# Side-chain swaps in a minibinder for a mannose-6-phosphate isomerase domain

The target is mannose-6-phosphate isomerase type II C-terminal domain-containing protein.

Target sequence: MKYKFPKIVNKPWGREVWLELNKNYCYKRIYINRGFRTSFQFHRKKMETNYIIKGRAEIWLENDRGVVLKKNMKSDDFFTVKPPRKHRVAAITNLVLQEVSTPEVDDVVRINDDTNRPDGKIKSEHKNK

Starting binder: SDEEDLKNYKDNLRLALDQELEQGYTLEEIKEYFKSDPGMGPEDAKQIFLKAIEEVVEEEKNK

Computed backbone of the complex, before any changes:
């Protein structure tokens, strides 16, 4: 089966450019507008490595001792998130990442203190409604 | 600057809006999605982003 890449997915916060998705891995370039950040979250199974192409980010990442550390990162820095480590990415400037991950693209659990927050499901570009 | 952020946010939102409209969502559904995306939200410049949403949605209503 032949996949059509790049696939551009425009988001209110930036965009994702999908370079590959197969049974073994997913590869994306992600553009995040300055001032946005992910939820604080973990994956049950998905493992990912993010490489910063351009910009500055504050990264929250749980280490192997269960301690969440905040790190400032910039171009040429990278980090790996092993499941189920908690993490967050915040774009201090306009940010460009390249992300390679295992193929579980919908595997996200958001840490939510607010009873009005969604359960972690994200509205898809596909029309499944 | 605030003006640069506003412009960049609006440019991106227009593309996202067009994409969602093409998928068959209503303008109101898209507006609510933009304001409440649980996966990625503004912490800094939140007021500028909200302004960008309102302006892009208003532009679409006036077409």
């Amino acid at each position: 089966m032949k996949y059509k890449f790049p696939k551009i997915v425009n988001k209110p916060w930036g965009r994702e450019v999908w370079l590959e998705l197969n049974k073994n891995y997913c590869y994306k370039r992600i553009y995040i507008n300055r001032g946005f950040r992910t939820s604080f979250q973990f994956h049950r199974k998905k493992m990912e490595t993010n490489y910063i192409i351009k910009g500055r980010a504050e990264i929250w990442l749980e280490n192997d001792r269960g301690v969440v550390l905040k790190k400032n990162m910039k171009s040429d820095d990278f980090f790996t998130v092993k499941p189920p480590r908690k993490h967050r990415v915040a774009a201090i400037t306009n940010l460009v990442l390249q992300e390679v991950s295992t193929p579980e693209v919908d595997d996200v659990v958001r840490i939510n203190d607010d009873t009005n927050r969604p359960d972690g499901k994200i509205k898809s570009e596909h029309k499944n409604k | 600057s605030d003006e640069e952020d506003l412009k960049n946010y609006k440019d991106n939102l227009r593309l996202a809006l067009d994409q969602e409209l093409e998928q068959g969502y209503t303008l109101e559904e898209i507006k609510e999605y933009f304001k409440s995306d649980p996966g990625m939200g503004p912490e800094d410049a939140k007021q500028i982003f909200l302004k960008a949403i309102e302006e892009v949605v208003e532009e679409e209503k006036n077409k």

Every structure and binding outcome here is a computed prediction, not a measurement.

## Q23E + M40Q + G41V

Problem: In the starting binder, our first working design, loop residue M40 rests on target F36, G41 grazes target G35 through R37, and Q23 in helix 1 has no steady partner. What is the predicted effect of Q23E + M40Q + G41V on binding?

Solution: Negative. The candidate cannot be placed confidently on the target, so the cause stays open.

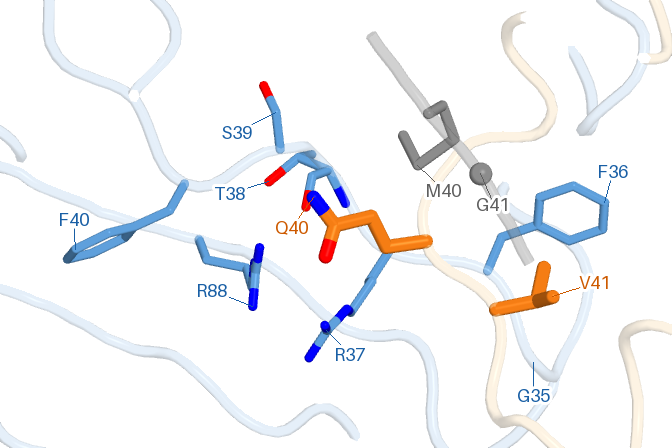
M40Q + G41V overlaid on the earlier pose near target F36 and R37, with old side chains gray, new ones orange and target residues blue. Each close-up shows one of several predicted models, with close polar atoms joined by dashes; some don't hold up in repeat predictions, and the text doesn't count them.

## M40V + P42T

Problem: Binder M40 leans on target F36, while nearby P42 brushes target G35. Is predicted binding stronger or weaker with M40V + P42T?

Solution: Neither; about equal, so the working design stays. V40 still meets target F36, suggesting that this contact does not need methionine's length.

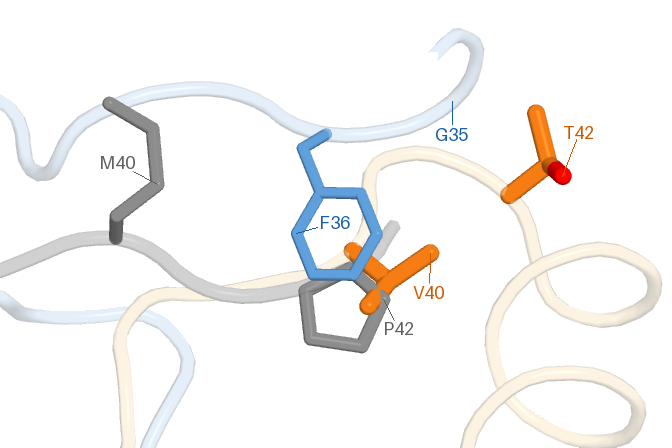
M40V + P42T beside target G35 and F36, with the old binder overlaid on the new pose.

## P38Q + G39Y + P42M

Problem: The binder's loop residues P38, G39 and P42 skim target I122, R37 and G35, respectively. True or false: P38Q + G39Y + P42M is predicted to bind less well than the working design.

Solution: True. No reliable pose emerges. Replacing two prolines and a glycine may change the loop's preferred shape.

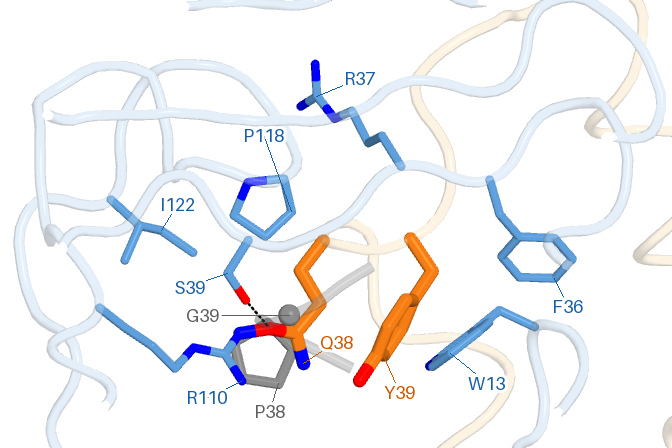
P38Q + G39Y near target F36, R37 and I122.

## A16I + D37E

Problem: Binder A16 in helix 1 sits against target N10, and loop residue D37 just reaches target I122. What does A16I + D37E do to predicted binding?

Solution: The effect is strongly negative, and the pose is uncertain. Isoleucine may be too bulky for alanine's place, though neither swap is tested alone.

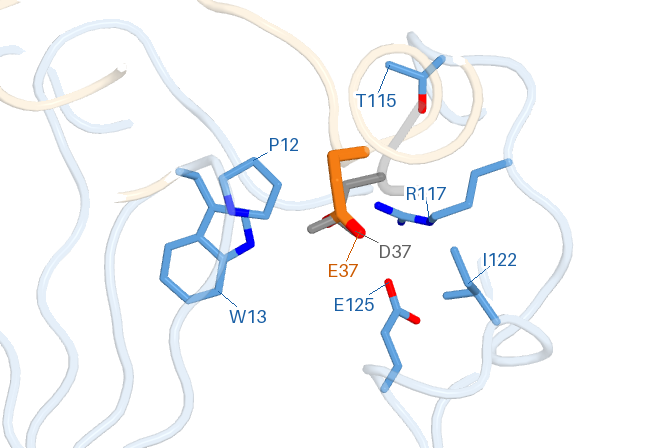
D37E near target P12, W13 and I122.

## D5N + D44T

Problem: Binder D5 in helix 1 forms a salt bridge with target R34; D44 in helix 3 makes no lasting contact. Should we expect stronger or weaker binding from D5N + D44T?

Solution: Far weaker in the prediction, with no dependable pose. Asparagine keeps aspartate's size but drops its charge, making a lost salt bridge the likely culprit.

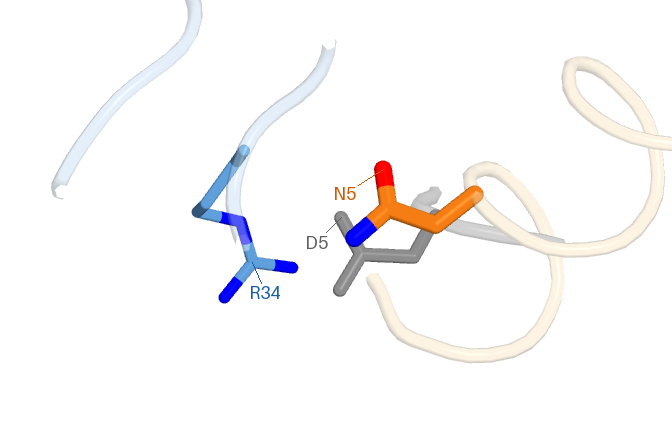
D5N beside target R34.

## N12L + F34V + D44E

Problem: Binder N12 in helix 1 hydrogen-bonds to the target backbone at K11, P12 and G14. F34 in helix 2 covers target P12, and D44 is unengaged. True or false: N12L + F34V + D44E weakens predicted binding.

Solution: True, by a wide margin, and the placement is unresolved. Leucine's side chain cannot hydrogen-bond and valine has less reach than phenylalanine; either could matter.

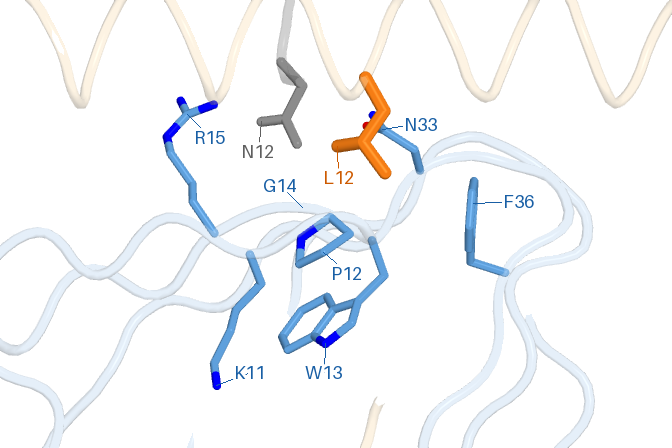
N12L near target K11, P12, G14 and N33.

## D37H + M40K + P42S

Problem: In the binder's loop, M40 lies on target F36, while D37 and P42 graze target I122 and G35. What is the predicted effect of D37H + M40K + P42S?

Solution: Negative. In a shifted pose, H37 meets target P12 and hydrogen-bonds to W13, K40 lies against target R37 and D113, and S42 is free. The new contacts may not repay position 40's departure from target F36.

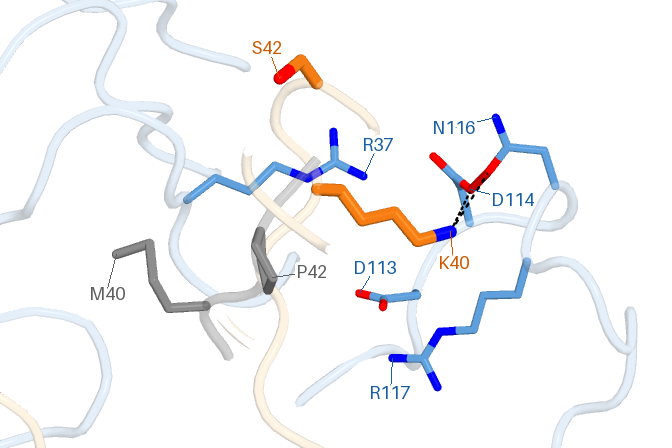
M40K + P42S with target R37 and D113, the old binder overlaid on the new pose.

## E43D + F49D

Problem: In the binder's helix 3, F49 nestles against target P12 and F36, while E43 has no regular partner. Is modelled binding stronger or weaker with E43D + F49D?

Solution: Weaker, without a trustworthy pose. A charged aspartate is probably a poor substitute for an aromatic ring against these nonpolar residues.

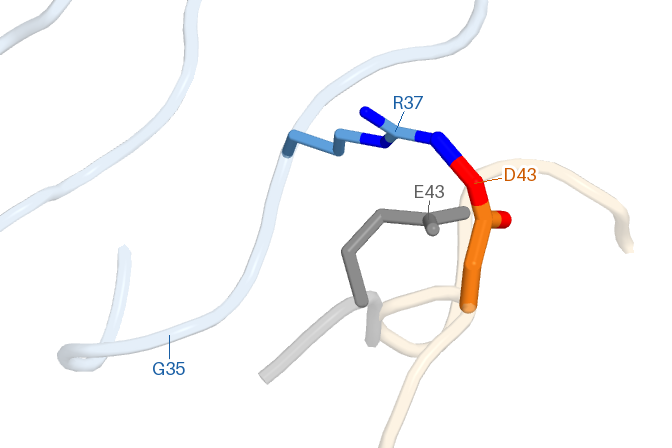
E43D with target G35 and R37.

## Y9V + Q23R

Problem: Binder Y9 in helix 1 lies across target N33 and F36 and hydrogen-bonds to the target's R34 backbone; binder Q23 is unengaged. True or false: Y9V + Q23R is expected to bind less well.

Solution: True, far less well, and no clear pose is found. Valine lacks tyrosine's ring and hydroxyl, which plausibly accounts for the drop.

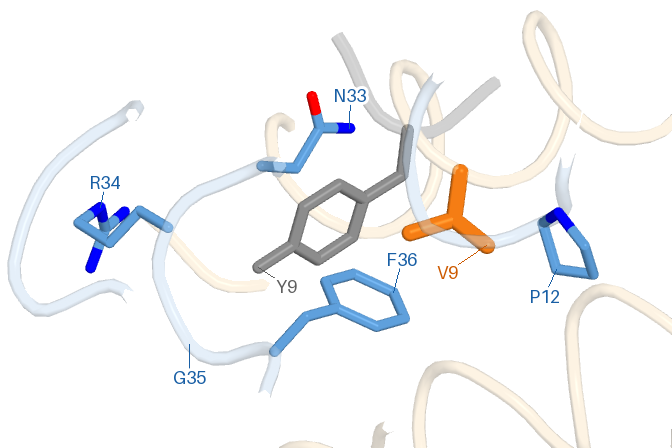
Y9V near target N33, R34 and F36.

## Y33F + D37K

Problem: Binder Y33 in helix 2 rests on target P12, and D37 brushes target I122. How does Y33F + D37K affect predicted binding?

Solution: Neutral, so neither swap is kept. F33 retains the contact with target P12 and K37 finds no steady partner. The tyrosine hydroxyl appears dispensable here.

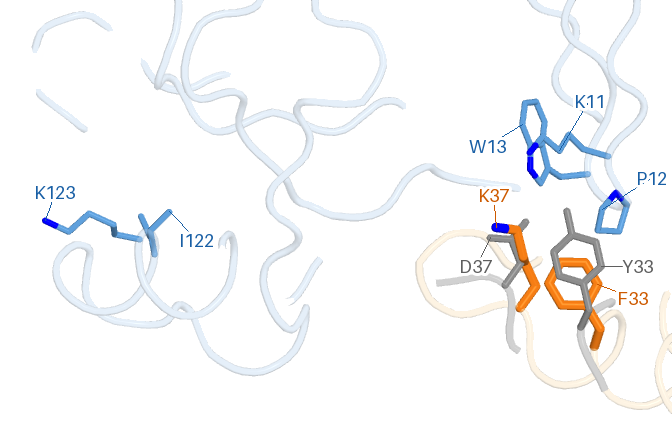
Y33F + D37K near target P12, W13 and I122.

## G39N + G41S + I53L

Problem: The binder's loop glycines make only glancing contact, G39 with target R37 and G41 with target G35 through R37. I53 in helix 3 is off the interface. Stronger or weaker: what is predicted for G39N + G41S + I53L?

Solution: Far stronger, and this becomes the working design. The pose shifts, and N39 and S41 form backbone-to-backbone hydrogen bonds with target R37 and G35. N39 also bonds to target R37, D114 and the T38 backbone, while binder Y33 moves from target P12 to I122. Pairing the two loops probably helps, though no swap is isolated.

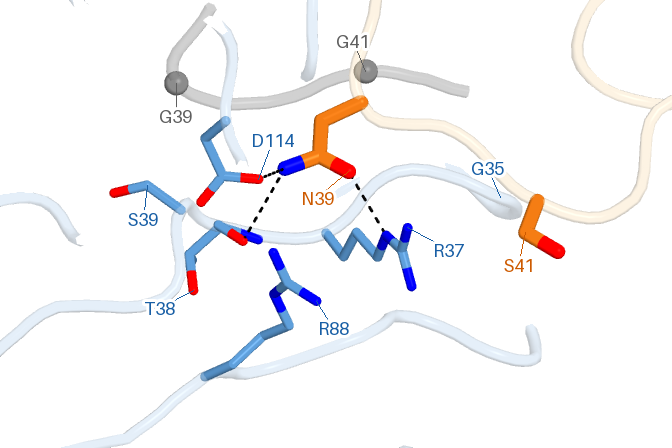
G39N + G41S near target G35, R37 and D114, with the old binder overlaid on the new pose.

## E29Y + P42N + D44E

Problem: Binder E29 in helix 2 skims target I122 and S124, and P42 and D44 now graze target R34. True or false: E29Y + P42N + D44E lowers predicted binding.

Solution: True, sharply. Y29 reaches target H126, while N42 and E44 have no steady partners. Binder Y33 loses target I122 and M40 loses target G35, but Y9 gains target F36. These mixed changes do not explain so large a drop.

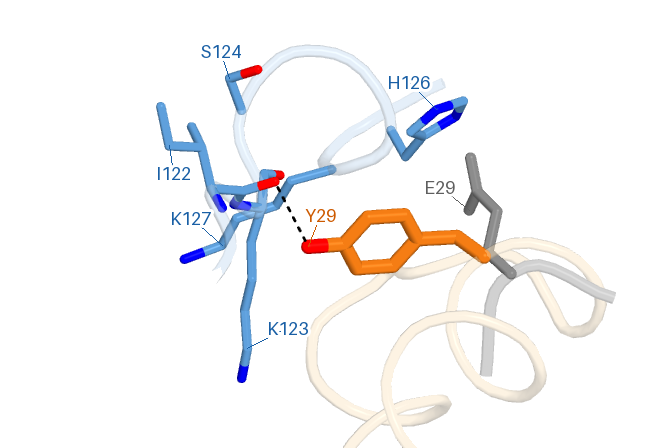
E29Y near target I122, S124 and H126.

## N12S + M40T

Problem: Binder N12 bonds to the target backbone at K11 and P12, and M40 covers target G35 and F36. What is the predicted effect of N12S + M40T?

Solution: Positive, and both swaps carry forward. In a shifted pose, S12 hydrogen-bonds to target N33, T40 holds target F36, and A16 gains target P12, although binder N39 sheds contacts. Smaller side chains may let helix 1 settle more snugly.

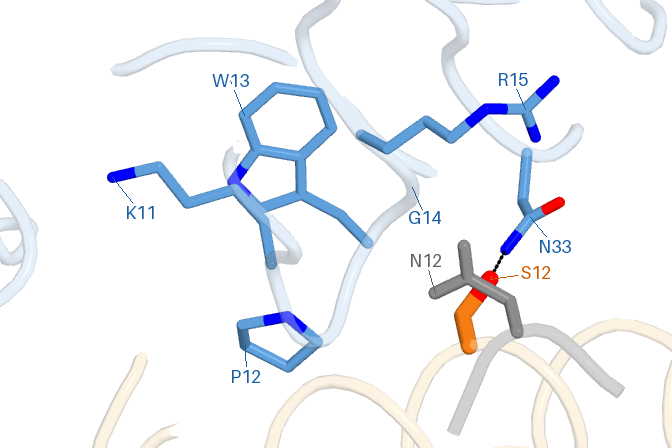
N12S near target P12, G14 and N33.

## D5W + S41Y

Problem: Binder D5 still pairs with target R34, while S41 now only brushes target G35 through R37. Is computed binding stronger or weaker with D5W + S41Y?

Solution: Far weaker. W5 lies against target R34 and bonds to its backbone, but the salt bridge is gone, and Y41 merely grazes target F36. As with D5N, lost charge is a likely cause, though bulk at 41 may contribute.

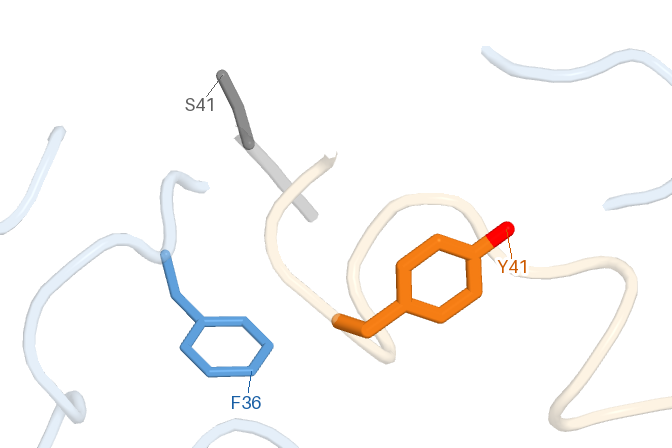
S41Y beside target F36, with the old binder overlaid on the new pose.

## N39K + T40I

Problem: Binder N39 lightly touches target F36 through S39, and T40 sits on target F36. True or false: N39K + T40I is predicted to bind less well.

Solution: True. The pose moves; K39 pairs backbones with target R37 and contacts target S39, while I40 covers target G35 and F36. These reasonable-looking contacts leave the loss unexplained.

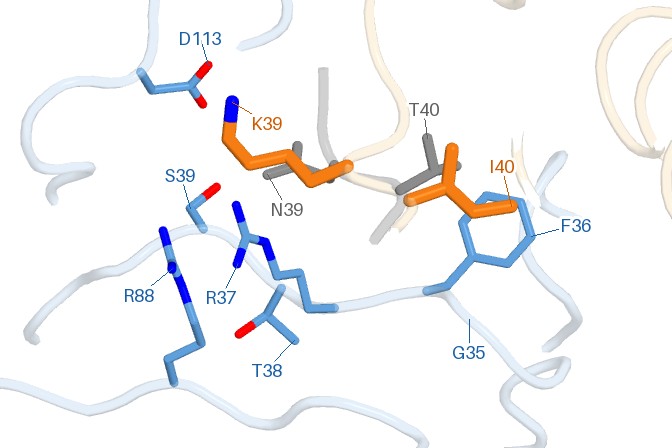
N39K + T40I near target G35, F36, R37 and S39.

## Y33F + P42T

Problem: Binder Y33 now rests on target P118 and I122, and P42 skims target G35. What effect is predicted for Y33F + P42T?

Solution: Positive, so both swaps join the working design. The pose shifts, and neither new residue keeps a steady target contact. Each swap appeared earlier in a neutral candidate, so the benefit may be indirect and depend on the surrounding sequence.

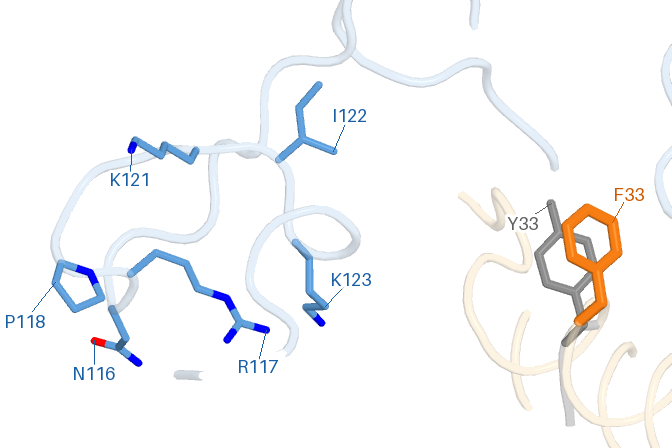
Y33F with target P118 and I122.

## Q23K + F33Y

Problem: Neither Q23 nor F33 of the binder consistently touches the target. Is predicted binding stronger or weaker with Q23K + F33Y?

Solution: Neither; about equal, and the working design stands. K23 and Y33 are also unengaged, which probably explains the indifference.

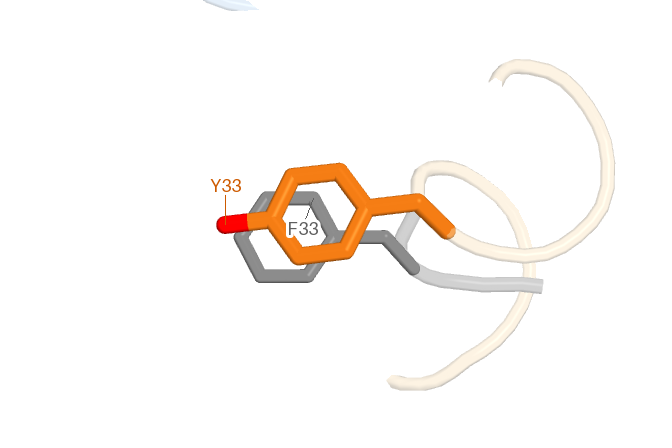
F33Y, with no target residue near enough to draw.

## D18E + F33Y + N39R

Problem: Binder N39 pairs its backbone with that of target R37, while F33 and helix 1's D18 lack steady partners. True or false: D18E + F33Y + N39R weakens predicted binding.

Solution: False; predicted binding improves, and all three swaps are kept. E18 and Y33 stay off the interface. R39 preserves the backbone bond but brings its positive charge near target R110, normally a penalty, so the contacts do not account for the gain.

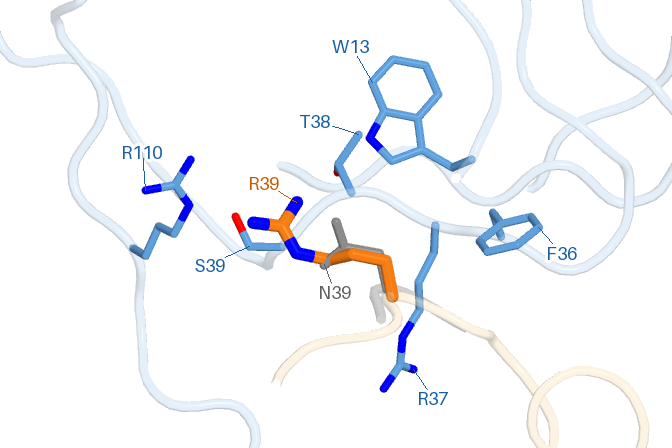
N39R near target R37 and R110.

## P38F + R39Q

Problem: Binder P38 grazes target F36, and R39 bonds to the target's R37 backbone while sitting near target R110. What is the predicted effect of P38F + R39Q?

Solution: Negative. Q39 keeps the backbone bond without the like-charge pairing, and F38 finds no partner. Binder Y25 and Y33 gain contact with target I122. Losing proline's rigidity may outweigh any benefit, but the swaps cannot be separated.

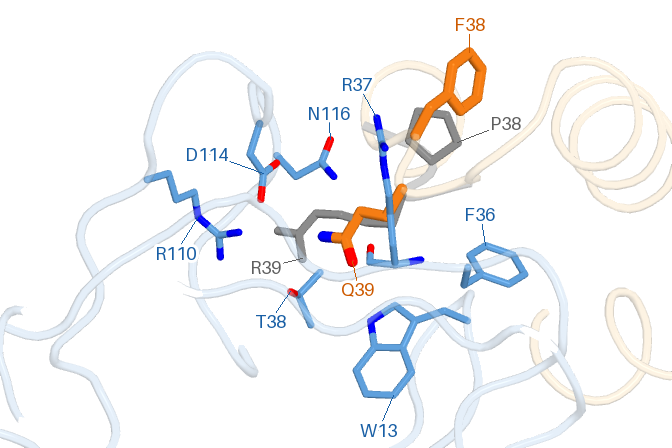
P38F + R39Q near target F36, R37 and R110, with the old binder overlaid on the new pose.

## The final design and what this target wants

The best design is the candidate made by D18E + F33Y + N39R. Relative to the start, it carries N12S + D18E + G39R + M40T + G41S + P42T + I53L, with position 33 back at tyrosine. Its predicted binding is far better, and its interface is modelled confidently.

Final binder: SDEEDLKNYKDSLRLALEQELEQGYTLEEIKEYFKSDPRTSTEDAKQIFLKALEEVVEEEKNK

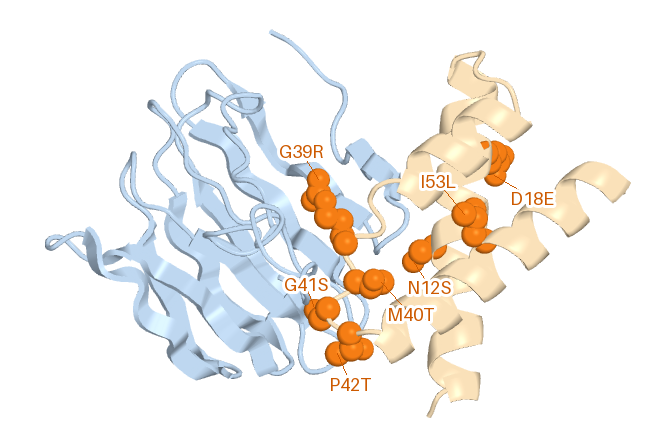
The final complex, with the target pale blue, the binder pale orange and side chains that differ from the start as orange spheres.

The predictions favor a helix 1 with a negative charge at D5 for target R34, an aromatic Y9 against target N33 and F36, and a small, polar S12 bonding to target N33. Binder L15, a compact A16 and a hydrogen-bonding Q19 meet target N10. Nonpolar L13, F34 and F49 gather around target P12, with F49 also reaching target F36.

In the binder's loop, they favor backbone hydrogen bonds from positions 39 and 41 to target R37 and G35. The improved candidates use asparagine or arginine at 39 and serine at 41, and threonine at 40 suffices to contact target F36.

The predictions argue against neutralizing D5, stripping the rings from Y9, F34 or F49, enlarging positions 16 or 41, and replacing P38, although each warning rests on combined swaps. Extra contacts around target I122 and H126 bring no consistent predicted benefit.